# Redesigning a three-helix minibinder against a DUF1858 domain

The target is a DUF1858 domain-containing protein from Peptococcaceae, and the binder is an 81-residue minibinder.

Target sequence: MINRDSPVEEIMEIPGVMMFFIENGISPFSCAGSFPGSLGKLLELKRVSPEKQEAFIKALNEFAEKD

Starting binder sequence: SKKKEKELEKQMLSTAKDFVDFLKVVEKEKIPKDSPMYRFLLLMLRIMRENPLMLKLLKKVVKENGIEDFFESVEKEVDNQ

A model of the two together, with the target as the first chain:
Amino acid sequence: MINRDSPVEEIMEIPGVMMFFIENGISPFSCAGSFPGSLGKLLELKRVSPEKQEAFIKALNEFAEKD
Amino acid sequence: SKKKEKELEKQMLSTAKDFVDFLKVVEKEKIPKDSPMYRFLLLMLRIMRENPLMLKLLKKVVKENGIEDFFESVEKEVDNQ
């Protein structure tokens, strides 16, 4: 299950997930030289609203569990 | 649709620009090749290269930023994976 503590690099290994992020308007890269770290940190750095963060995480889990 | 395709291309360009910003930090800070950050750089380049339009946009941004030599060295590292 993907949550806010999930490492971004592990999420990126999911086939097609980078394009899923891009299609949702979320770049998977953090700025300022910090390693992207967790999904939650990335979403905060990208200034995704709390409501959109929850919706995205739910959609991401559904994406990851499809054949 | 033509509108959906243009919006996706804009998002891909934005992602390419973010990648190049990341690439510049890795070069400037001399991030070690055995670090999680450097491994993430290699992972993302490998994934981005799989999409021809993404790769085209990425190379354009690399050129605009004058970071071709470092980018090519990272590409060689990906090739060796």
């Amino acid at each position: 299950m993907i949550n806010r503590d999930s490492p971004v690099e592990e999420i990126m290994e999911i086939p097609g997930v980078m394009m899923f992020f891009i299609e949702n308007g979320i770049s998977p890269f953090s700025c300022a030289g910090s390693f992207p770290g967790s999904l939650g940190k990335l979403l905060e750095l990208k200034r995704v609203s709390p409501e959109k963060q929850e919706a995205f995480i739910k959609a991401l889990n559904e994406f990851a569990e499809k054949d | 649709s033509k509108k959906k395709e243009k919006e996706l291309e804009k998002q891909m360009l934005s992602t390419a620009k973010d990648f190049v910003d990341f690439l510049k930090v890795v070069e400037k800070e001399k991030i070690p090749k055995d670090s999680p950050m450097y491994r993430f750089l290699l992972l993302m380049l490998r994934i981005m290269r799989e999409n021809p339009l993404m790769l085209k946009l990425l190379k354009k941004v690399v050129k605009e930023n004058g970071i071709e030599d470092f980018f090519e060295s990272v590409e060689k590292e990906v090739d060796n994976q």

The binder covers a mostly greasy patch of the target. Helical residues Val8, Met12, Met18, Met19 and Ile22 form one part, edged by the acids Glu9, Glu13 and Glu23. A loop from Gly25 to Phe35 forms the rest, with Phe29 and Phe35 exposed and Ser27 offering polar groups. Lys46 adds a lone positive charge. Binder helices 1 and 2 lie across this surface.

Structures and effects alike come from a prediction model's view of the interface, not from experiment.

## 1. Positions 22, 26, 36 and 37

The first mutant combines phenylalanine 22 to alanine, valine 26 to isoleucine, proline 36 to arginine and methionine 37 to glutamate. In the starting binder, Phe22 lies against target Phe29, Pro36 and Met37 both touch target Phe35, and Val26 has no steady contact.

Predicted binding is stronger, so all four mutations carry forward. Ala22 now rests on target Gly33, Ile26 still touches nothing steadily, and Glu37 stays beside Phe35. Arg36 keeps Phe35 and adds a salt bridge to target Glu9. That pairing of opposite charges may help, but the four changes are not separated.

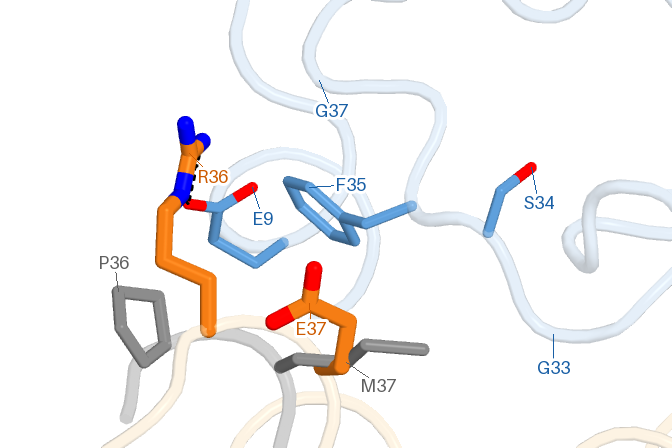
Close-up of proline 36 to arginine and methionine 37 to glutamate near target Glu9, Gly33 and Phe35, with the old side chains gray, the new ones orange and the target's residues blue. These views use one predicted model apiece and draw its polar contacts as dashes; a bond that most other predictions lack is treated as absent in the text.

## 2. Positions 11, 22, 36 and 40

This mutant carries glutamine 11 to asparagine, alanine 22 to serine, arginine 36 to proline and phenylalanine 40 to tyrosine. Gln11 only grazes target Ile22 and Gly25, and Ala22 sits on Gly33. Arg36 holds Glu9 and Phe35, while Phe40 is buried among target Val8, Glu9, Met12, Phe29 and Phe35.

Predicted affinity is essentially unchanged, and the best design so far stays as it was. Asn11 and Ser22 hydrogen-bond to the target backbone at Ile22 and Gly33. Tyr40 does the same at Pro28 but gives up Met12 and Phe29, and Pro36 loses the salt bridge. Gains and losses may roughly cancel.

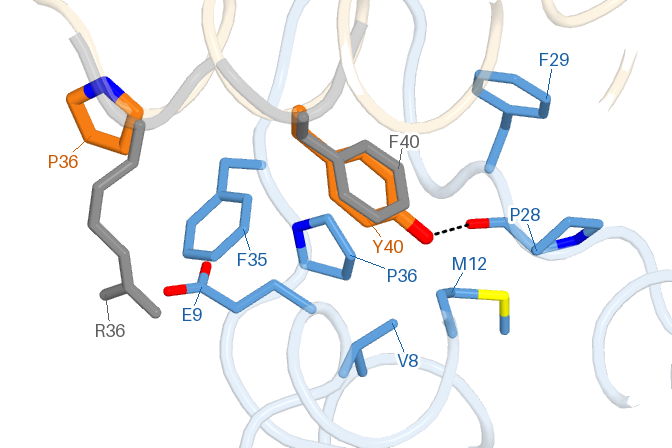
Close-up of phenylalanine 40 to tyrosine and arginine 36 to proline, with target Glu9, Met12, Pro28, Phe29 and Phe35.

## 3. Positions 36, 40, 44 and 47

Here arginine 36 becomes histidine, phenylalanine 40 isoleucine, methionine 44 glutamine and isoleucine 47 lysine. Arg36 and Phe40 have the contacts just described. Met44 fills a pocket of target Met12, Met18, Pro28 and Phe29, and Ile47 leans on Met12 and Met18.

The mutant comes out far behind in the prediction and is dropped. His36 has only a marginal contact with Glu9, Ile40 keeps just Glu9 and Phe35, Gln44 retains only Phe29, and Lys47 touches Glu13 and Met18. The likely reason is lost greasy contact, though no single mutation can be blamed.

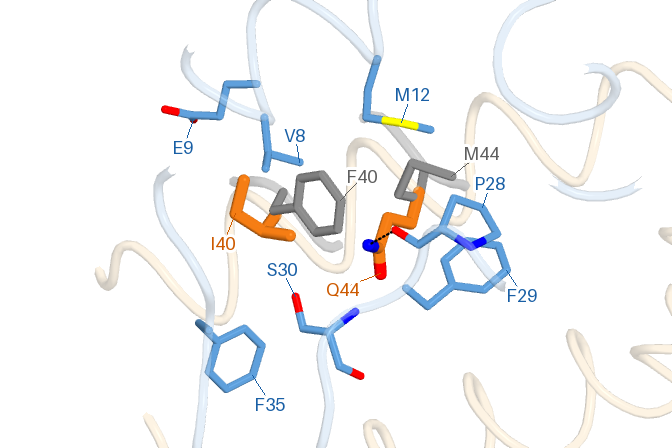
Close-up of phenylalanine 40 to isoleucine and methionine 44 to glutamine, with target Met12, Met18, Pro28, Phe29 and Phe35.

## 4. Positions 8 and 46

This mutant pairs leucine 8 to proline with arginine 46 to serine. Leu8, near the start of helix 1, lies against target Glu23. Arg46, on helix 2, forms a salt bridge with target Glu13.

Predicted binding is much weaker, and neither mutation is kept. Pro8 makes only slight contact with Ile22, and Ser46 reaches nothing steadily. Serine has no charge with which to answer Glu13, and proline tends to disrupt helices; either could contribute.

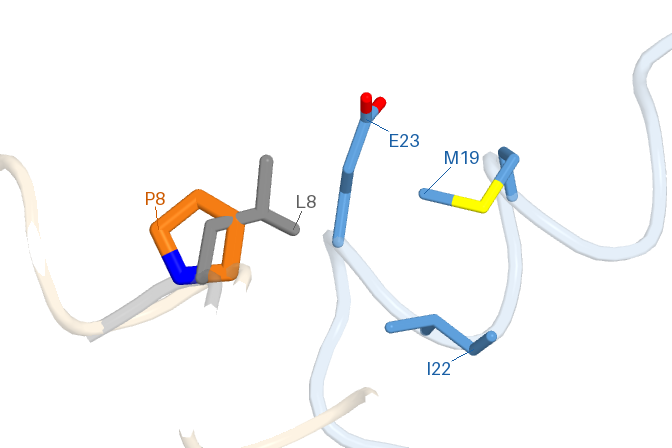
Close-up of leucine 8 to proline, with target Met19, Ile22 and Glu23.

## 5. Positions 15 and 40

Threonine 15 to tyrosine joins phenylalanine 40 to methionine. Thr15 is a small residue in the middle of helix 1, touching target Ile22 and Phe29. Phe40 still occupies its five-residue pocket.

Predicted affinity falls sharply, and the best design so far stands. Yet Tyr15 gains contacts, reaching target Phe21, Ile22, Ile26, Ser27 and Pro28 and hydrogen-bonding to the backbone of Ile22 and Ile26. Met40 keeps only Glu9 and Phe35, and binder Met44 loses Met18. Perhaps the bulk of tyrosine crowds the helix, but the contacts alone do not settle it.

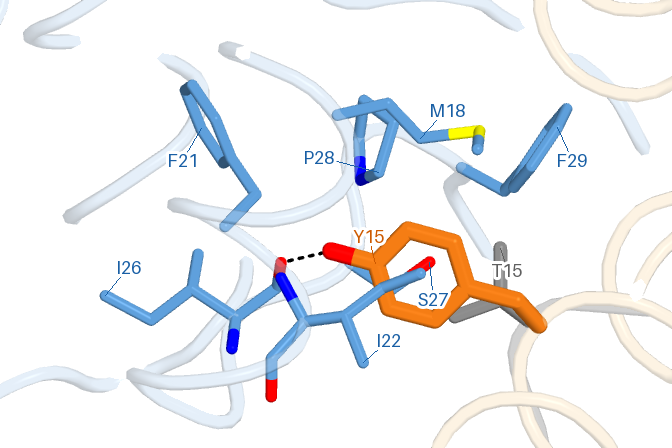
Close-up of threonine 15 to tyrosine, with target Phe21, Ile22, Ile26, Ser27, Pro28 and Phe29.

## 6. Positions 25 and 37

Both mutations introduce serine: valine 25 to serine and glutamate 37 to serine. Val25 has a loose contact with target Ala32, and Glu37 lies beside Phe35.

The prediction shows no real difference, so the best design so far is retained. Ser25 hydrogen-bonds to the backbone of Ala32, while Ser37 is left with faint contact to Gly33 and Phe35. Both sites may simply contribute little, so that small polar residues are tolerated there.

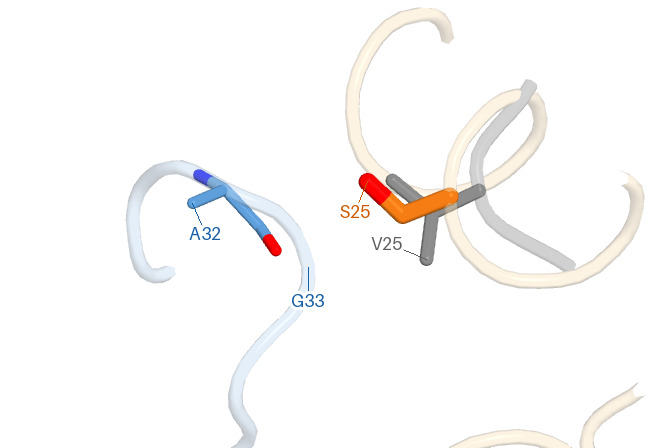
Close-up of valine 25 to serine, with target Ala32 and Gly33.

## 7. Positions 18, 19, 43 and 44

Four mutations come together: aspartate 18 to phenylalanine, phenylalanine 19 to isoleucine, leucine 43 to tyrosine and methionine 44 to arginine. Asp18 hydrogen-bonds to target Ser27, forms a salt bridge with Lys46 and touches Phe29. Phe19 also meets Phe29, Leu43 meets Glu9, and Met44 fills its pocket.

This mutant falls far behind in the prediction, and the model no longer places the binder reliably. New contacts therefore cannot be read. Removing the negative charge opposite Lys46 and putting a positive one into a greasy pocket are plausible causes, but they are not separated.

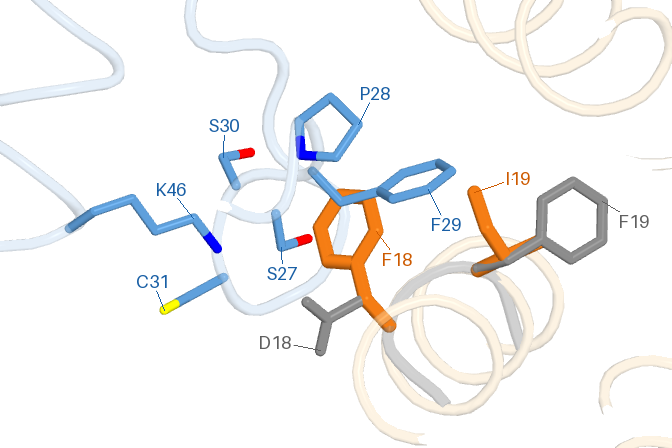
Close-up of aspartate 18 to phenylalanine and phenylalanine 19 to isoleucine, laid onto the earlier design's pose, with target Ser27, Phe29 and Lys46.

## 8. Positions 11 and 44

Glutamine 11 to asparagine and methionine 44 to glutamine return, now as a pair. Gln11 makes only marginal contact with target Ile22 and Gly25; Met44 touches Met12, Met18, Pro28 and Phe29.

Predicted binding is stronger, and both mutations join the best design so far. Asn11 rests on Ile22 and hydrogen-bonds to its backbone. Gln44 gives up Pro28 but keeps Met12, Met18 and Phe29, more than it held in mutant 3. The new polar contact at position 11 may help, though the pair is not split.

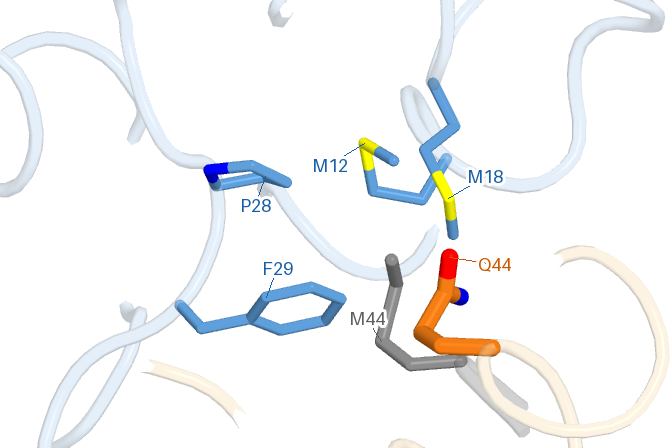
Close-up of methionine 44 to glutamine, with target Met12, Met18, Pro28 and Phe29.

## 9. Positions 36 and 43

This mutant has arginine 36 to glutamine and leucine 43 to methionine. Arg36 now holds only its salt bridge to target Glu9, and Leu43 has just a slight contact with Glu13.

Predicted affinity drops by a large margin, and the mutant is set aside. Gln36 moves to Phe35, Met43 gains Met12 and Glu13, and binder Phe40 loses Phe29. Glutamine is neutral, so losing the charge pair with Glu9 is one likely cause.

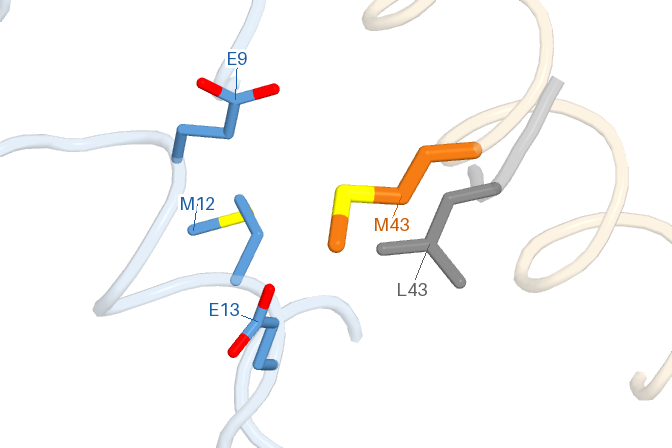
Close-up of leucine 43 to methionine, with target Glu9, Met12 and Glu13.

## 10. Positions 11 and 37

Asparagine 11 to tryptophan accompanies glutamate 37 to histidine. Asn11 rests on target Ile22 and hydrogen-bonds to its backbone; Glu37 touches Phe35.

The mutant ends up well behind in the prediction, so Asn11 and Glu37 remain. Trp11 contacts only Gly25. His37 gains Ser34 and hydrogen bonds to the backbone of Gly33 and Phe35, but Phe40 loses Phe29. Tryptophan's bulk is probably a poor match for the spot asparagine occupies.

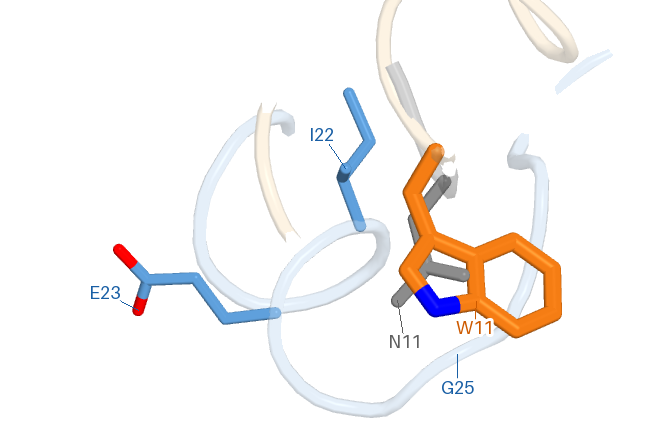
Close-up of asparagine 11 to tryptophan, with target Ile22, Glu23 and Gly25.

## 11. Positions 15 and 40

Threonine 15 to phenylalanine is combined with phenylalanine 40 to valine. Thr15 touches target Ile22 and Phe29, and Phe40 sits among Glu9, Met12, Phe29 and Phe35.

Predicted binding is much weaker, and the best design so far is unchanged. Phe15 spreads over Met18, Ile22, Ser27, Pro28 and Phe29, whereas Val40 keeps only Phe35. The smaller valine probably leaves the pocket underfilled, and the extra contacts at position 15 do not make up for it.

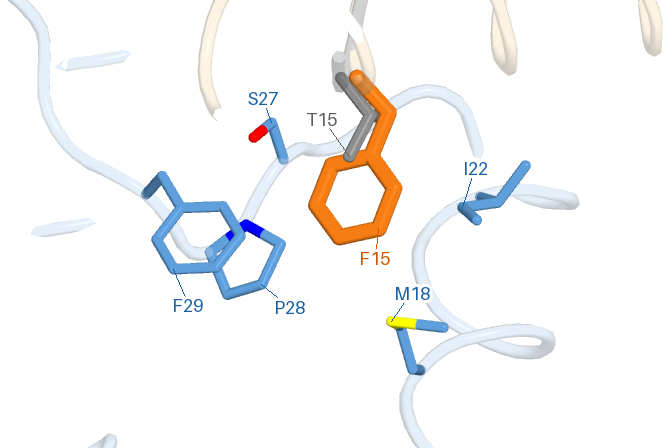
Close-up of threonine 15 to phenylalanine, with target Met18, Ile22, Ser27, Pro28 and Phe29.

## 12. Positions 15 and 18

This mutant changes threonine 15 to leucine and aspartate 18 to threonine, one helical turn apart. Thr15 has the same two contacts as before. Asp18 bonds to target Ser27, pairs with Lys46 and touches Phe29.

It comes out far behind in the prediction, and neither mutation is adopted. Leu15 reaches Met18, Ile22 and Pro28, but Thr18 keeps only Phe29, and Gln44 loses Met12 and Met18. Threonine cannot replace aspartate's charge opposite Lys46, which is a likely part of the loss.

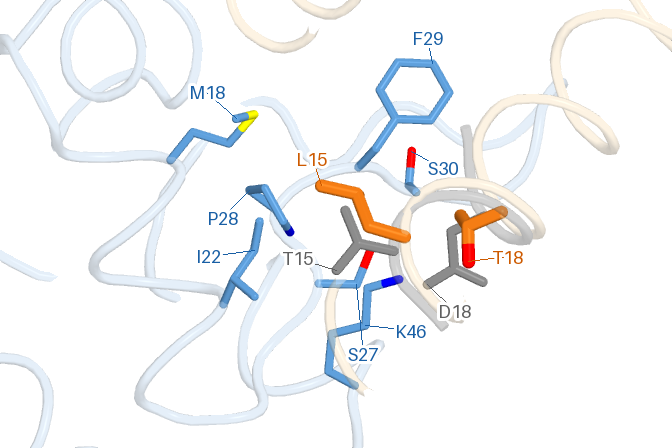
Close-up of threonine 15 to leucine and aspartate 18 to threonine, with target Ile22, Ser27, Phe29 and Lys46.

## 13. Positions 36 and 43

Arginine 36 to tyrosine is tested alongside leucine 43 to methionine. Arg36 pairs with target Glu9, and Leu43 lies loosely near Glu13.

Predicted affinity is far lower, leaving Arg36 and Leu43 in place. Tyr36 hydrogen-bonds to Glu9 and also meets Phe35, and Met43 touches Glu9 and Met12. Elsewhere, Phe40 loses Phe29 and Gln44 loses Met12. A neutral tyrosine may not replace arginine's charge, even with a hydrogen bond.

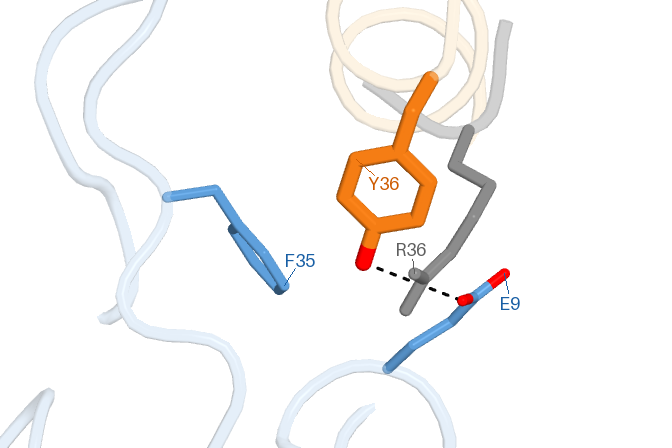
Close-up of arginine 36 to tyrosine, with target Glu9 and Phe35.

## 14. Positions 36, 37, 40 and 44

The four mutations are arginine 36 to tryptophan, glutamate 37 to proline, phenylalanine 40 to serine and glutamine 44 to alanine. Together the old residues cover target Glu9, Met12, Met18, Phe29 and Phe35.

Predicted binding weakens greatly, and the mutant is discarded. Trp36 touches target Glu9 and Pro36, Pro37 touches Ser34, Ser40 has no steady contact, and Ala44 keeps only Phe29. Small side chains at 40 and 44 probably leave the greasy surface uncovered.

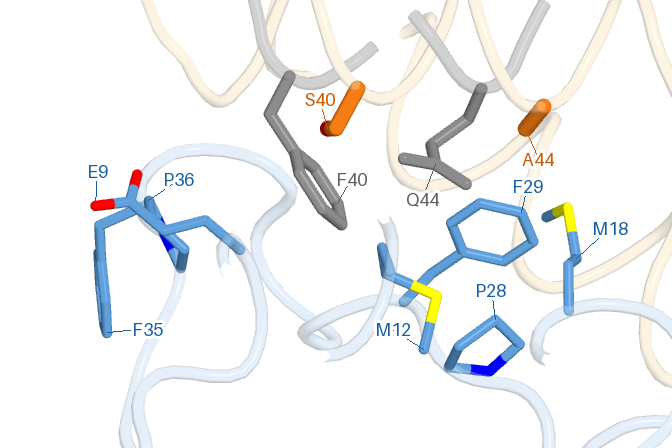
Close-up of phenylalanine 40 to serine and glutamine 44 to alanine, with target Glu9, Met12, Met18, Phe29 and Phe35.

## 15. Positions 26, 48, 51 and 54

This mutant takes isoleucine 26 to glutamate, methionine 48 to valine, asparagine 51 to glutamine and methionine 54 to isoleucine. Only Met48 has firm contacts, with target Met18 and Phe29. Asn51 and Met54 skim Met19 and Ile22, and Ile26 touches nothing steadily.

Predicted binding is weaker, though not drastically, and the best design so far holds. Val48 keeps both contacts and Ile54 gains Met19 and Ile22. However, Asp18 and Phe40 both lose Phe29, and Met12 of the binder loses Met19. The contacts do not show which mutation causes these shifts.

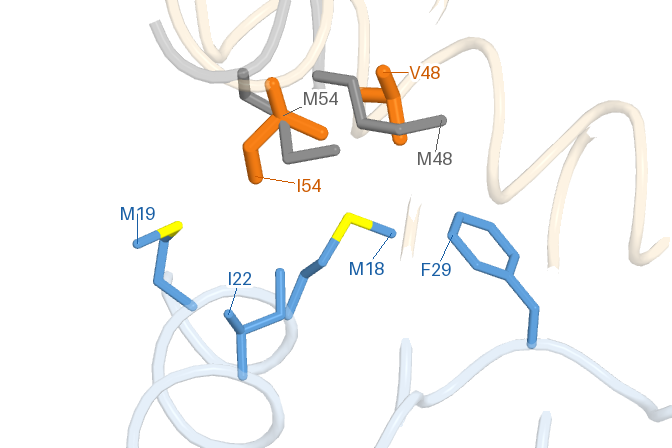
Close-up of methionine 48 to valine and methionine 54 to isoleucine, with target Met18, Met19, Ile22 and Phe29.

## 16. Positions 36, 40, 47 and 54

The mutations are arginine 36 to lysine, phenylalanine 40 to histidine, isoleucine 47 to leucine and methionine 54 to glycine. Arg36 pairs with target Glu9, Phe40 fills its pocket, Ile47 rests on Met18, and Met54 grazes Ile22.

The prediction puts this mutant far behind, and none of it is kept. Lys36 makes no steady contact despite its positive charge. His40 hydrogen-bonds to Glu9 but loses Met12 and Phe29, Leu47 shifts to Met12, and Gly54 touches nothing. The more polar histidine probably suits the greasy pocket less well.

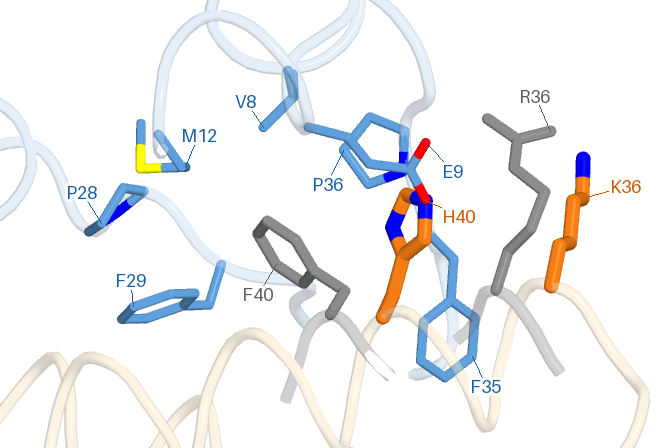
Close-up of phenylalanine 40 to histidine and arginine 36 to lysine, with target Glu9, Met12, Phe29 and Phe35.

## The final design

The overall best is mutant 8, which differs from the start by Asn11, Ala22, Ile26, Arg36, Glu37 and Gln44. It comes out ahead of the starting binder in the prediction.

Final binder sequence: SKKKEKELEKNMLSTAKDFVDALKVIEKEKIPKDSREYRFLLLQLRIMRENPLMLKLLKKVVKENGIEDFFESVEKEVDNQ

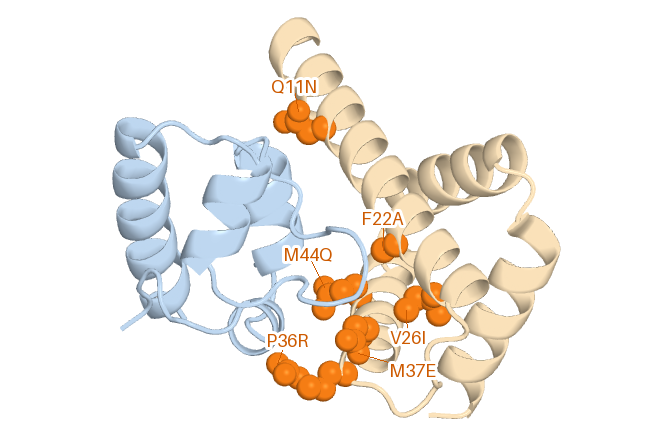
The whole final complex, with the target pale blue, the binder pale orange and the side chains that differ from the start shown as orange spheres.

## What this target wants from a binder

The predictions favor a large, greasy aromatic ring at binder position 40, set among target Glu9, Met12, Phe29 and Phe35. Tyrosine is tolerated in one combination, while isoleucine, methionine, valine, serine and histidine all appear in much weaker mutants, always with other changes.

On helix 1, they favor a small threonine at 15, since tyrosine, phenylalanine and leucine all accompany large losses despite added contacts. Aspartate at 18 matches Ser27 and Lys46, and neither replacement holds up. At 11, a compact asparagine looks better suited than tryptophan.

On helix 2, arginine at 36 can pair with Glu9, and Arg46 with Glu13. Proline at 36 also holds level in one combination, so the arginine is helpful rather than proven essential. Position 44 accepts methionine or glutamine, but the outcome for glutamine depends on its neighbors. Positions 25 and 37 tolerate serine, though histidine or proline at 37 appears only in much weaker mutants.

The pattern to avoid is trading a well-matched side chain for sheer bulk, or giving up charges that face Glu9, Glu13 or Lys46. Most mutations were tested in company, so these remain predicted preferences; single changes at 15, 36 and 40 would sharpen them most.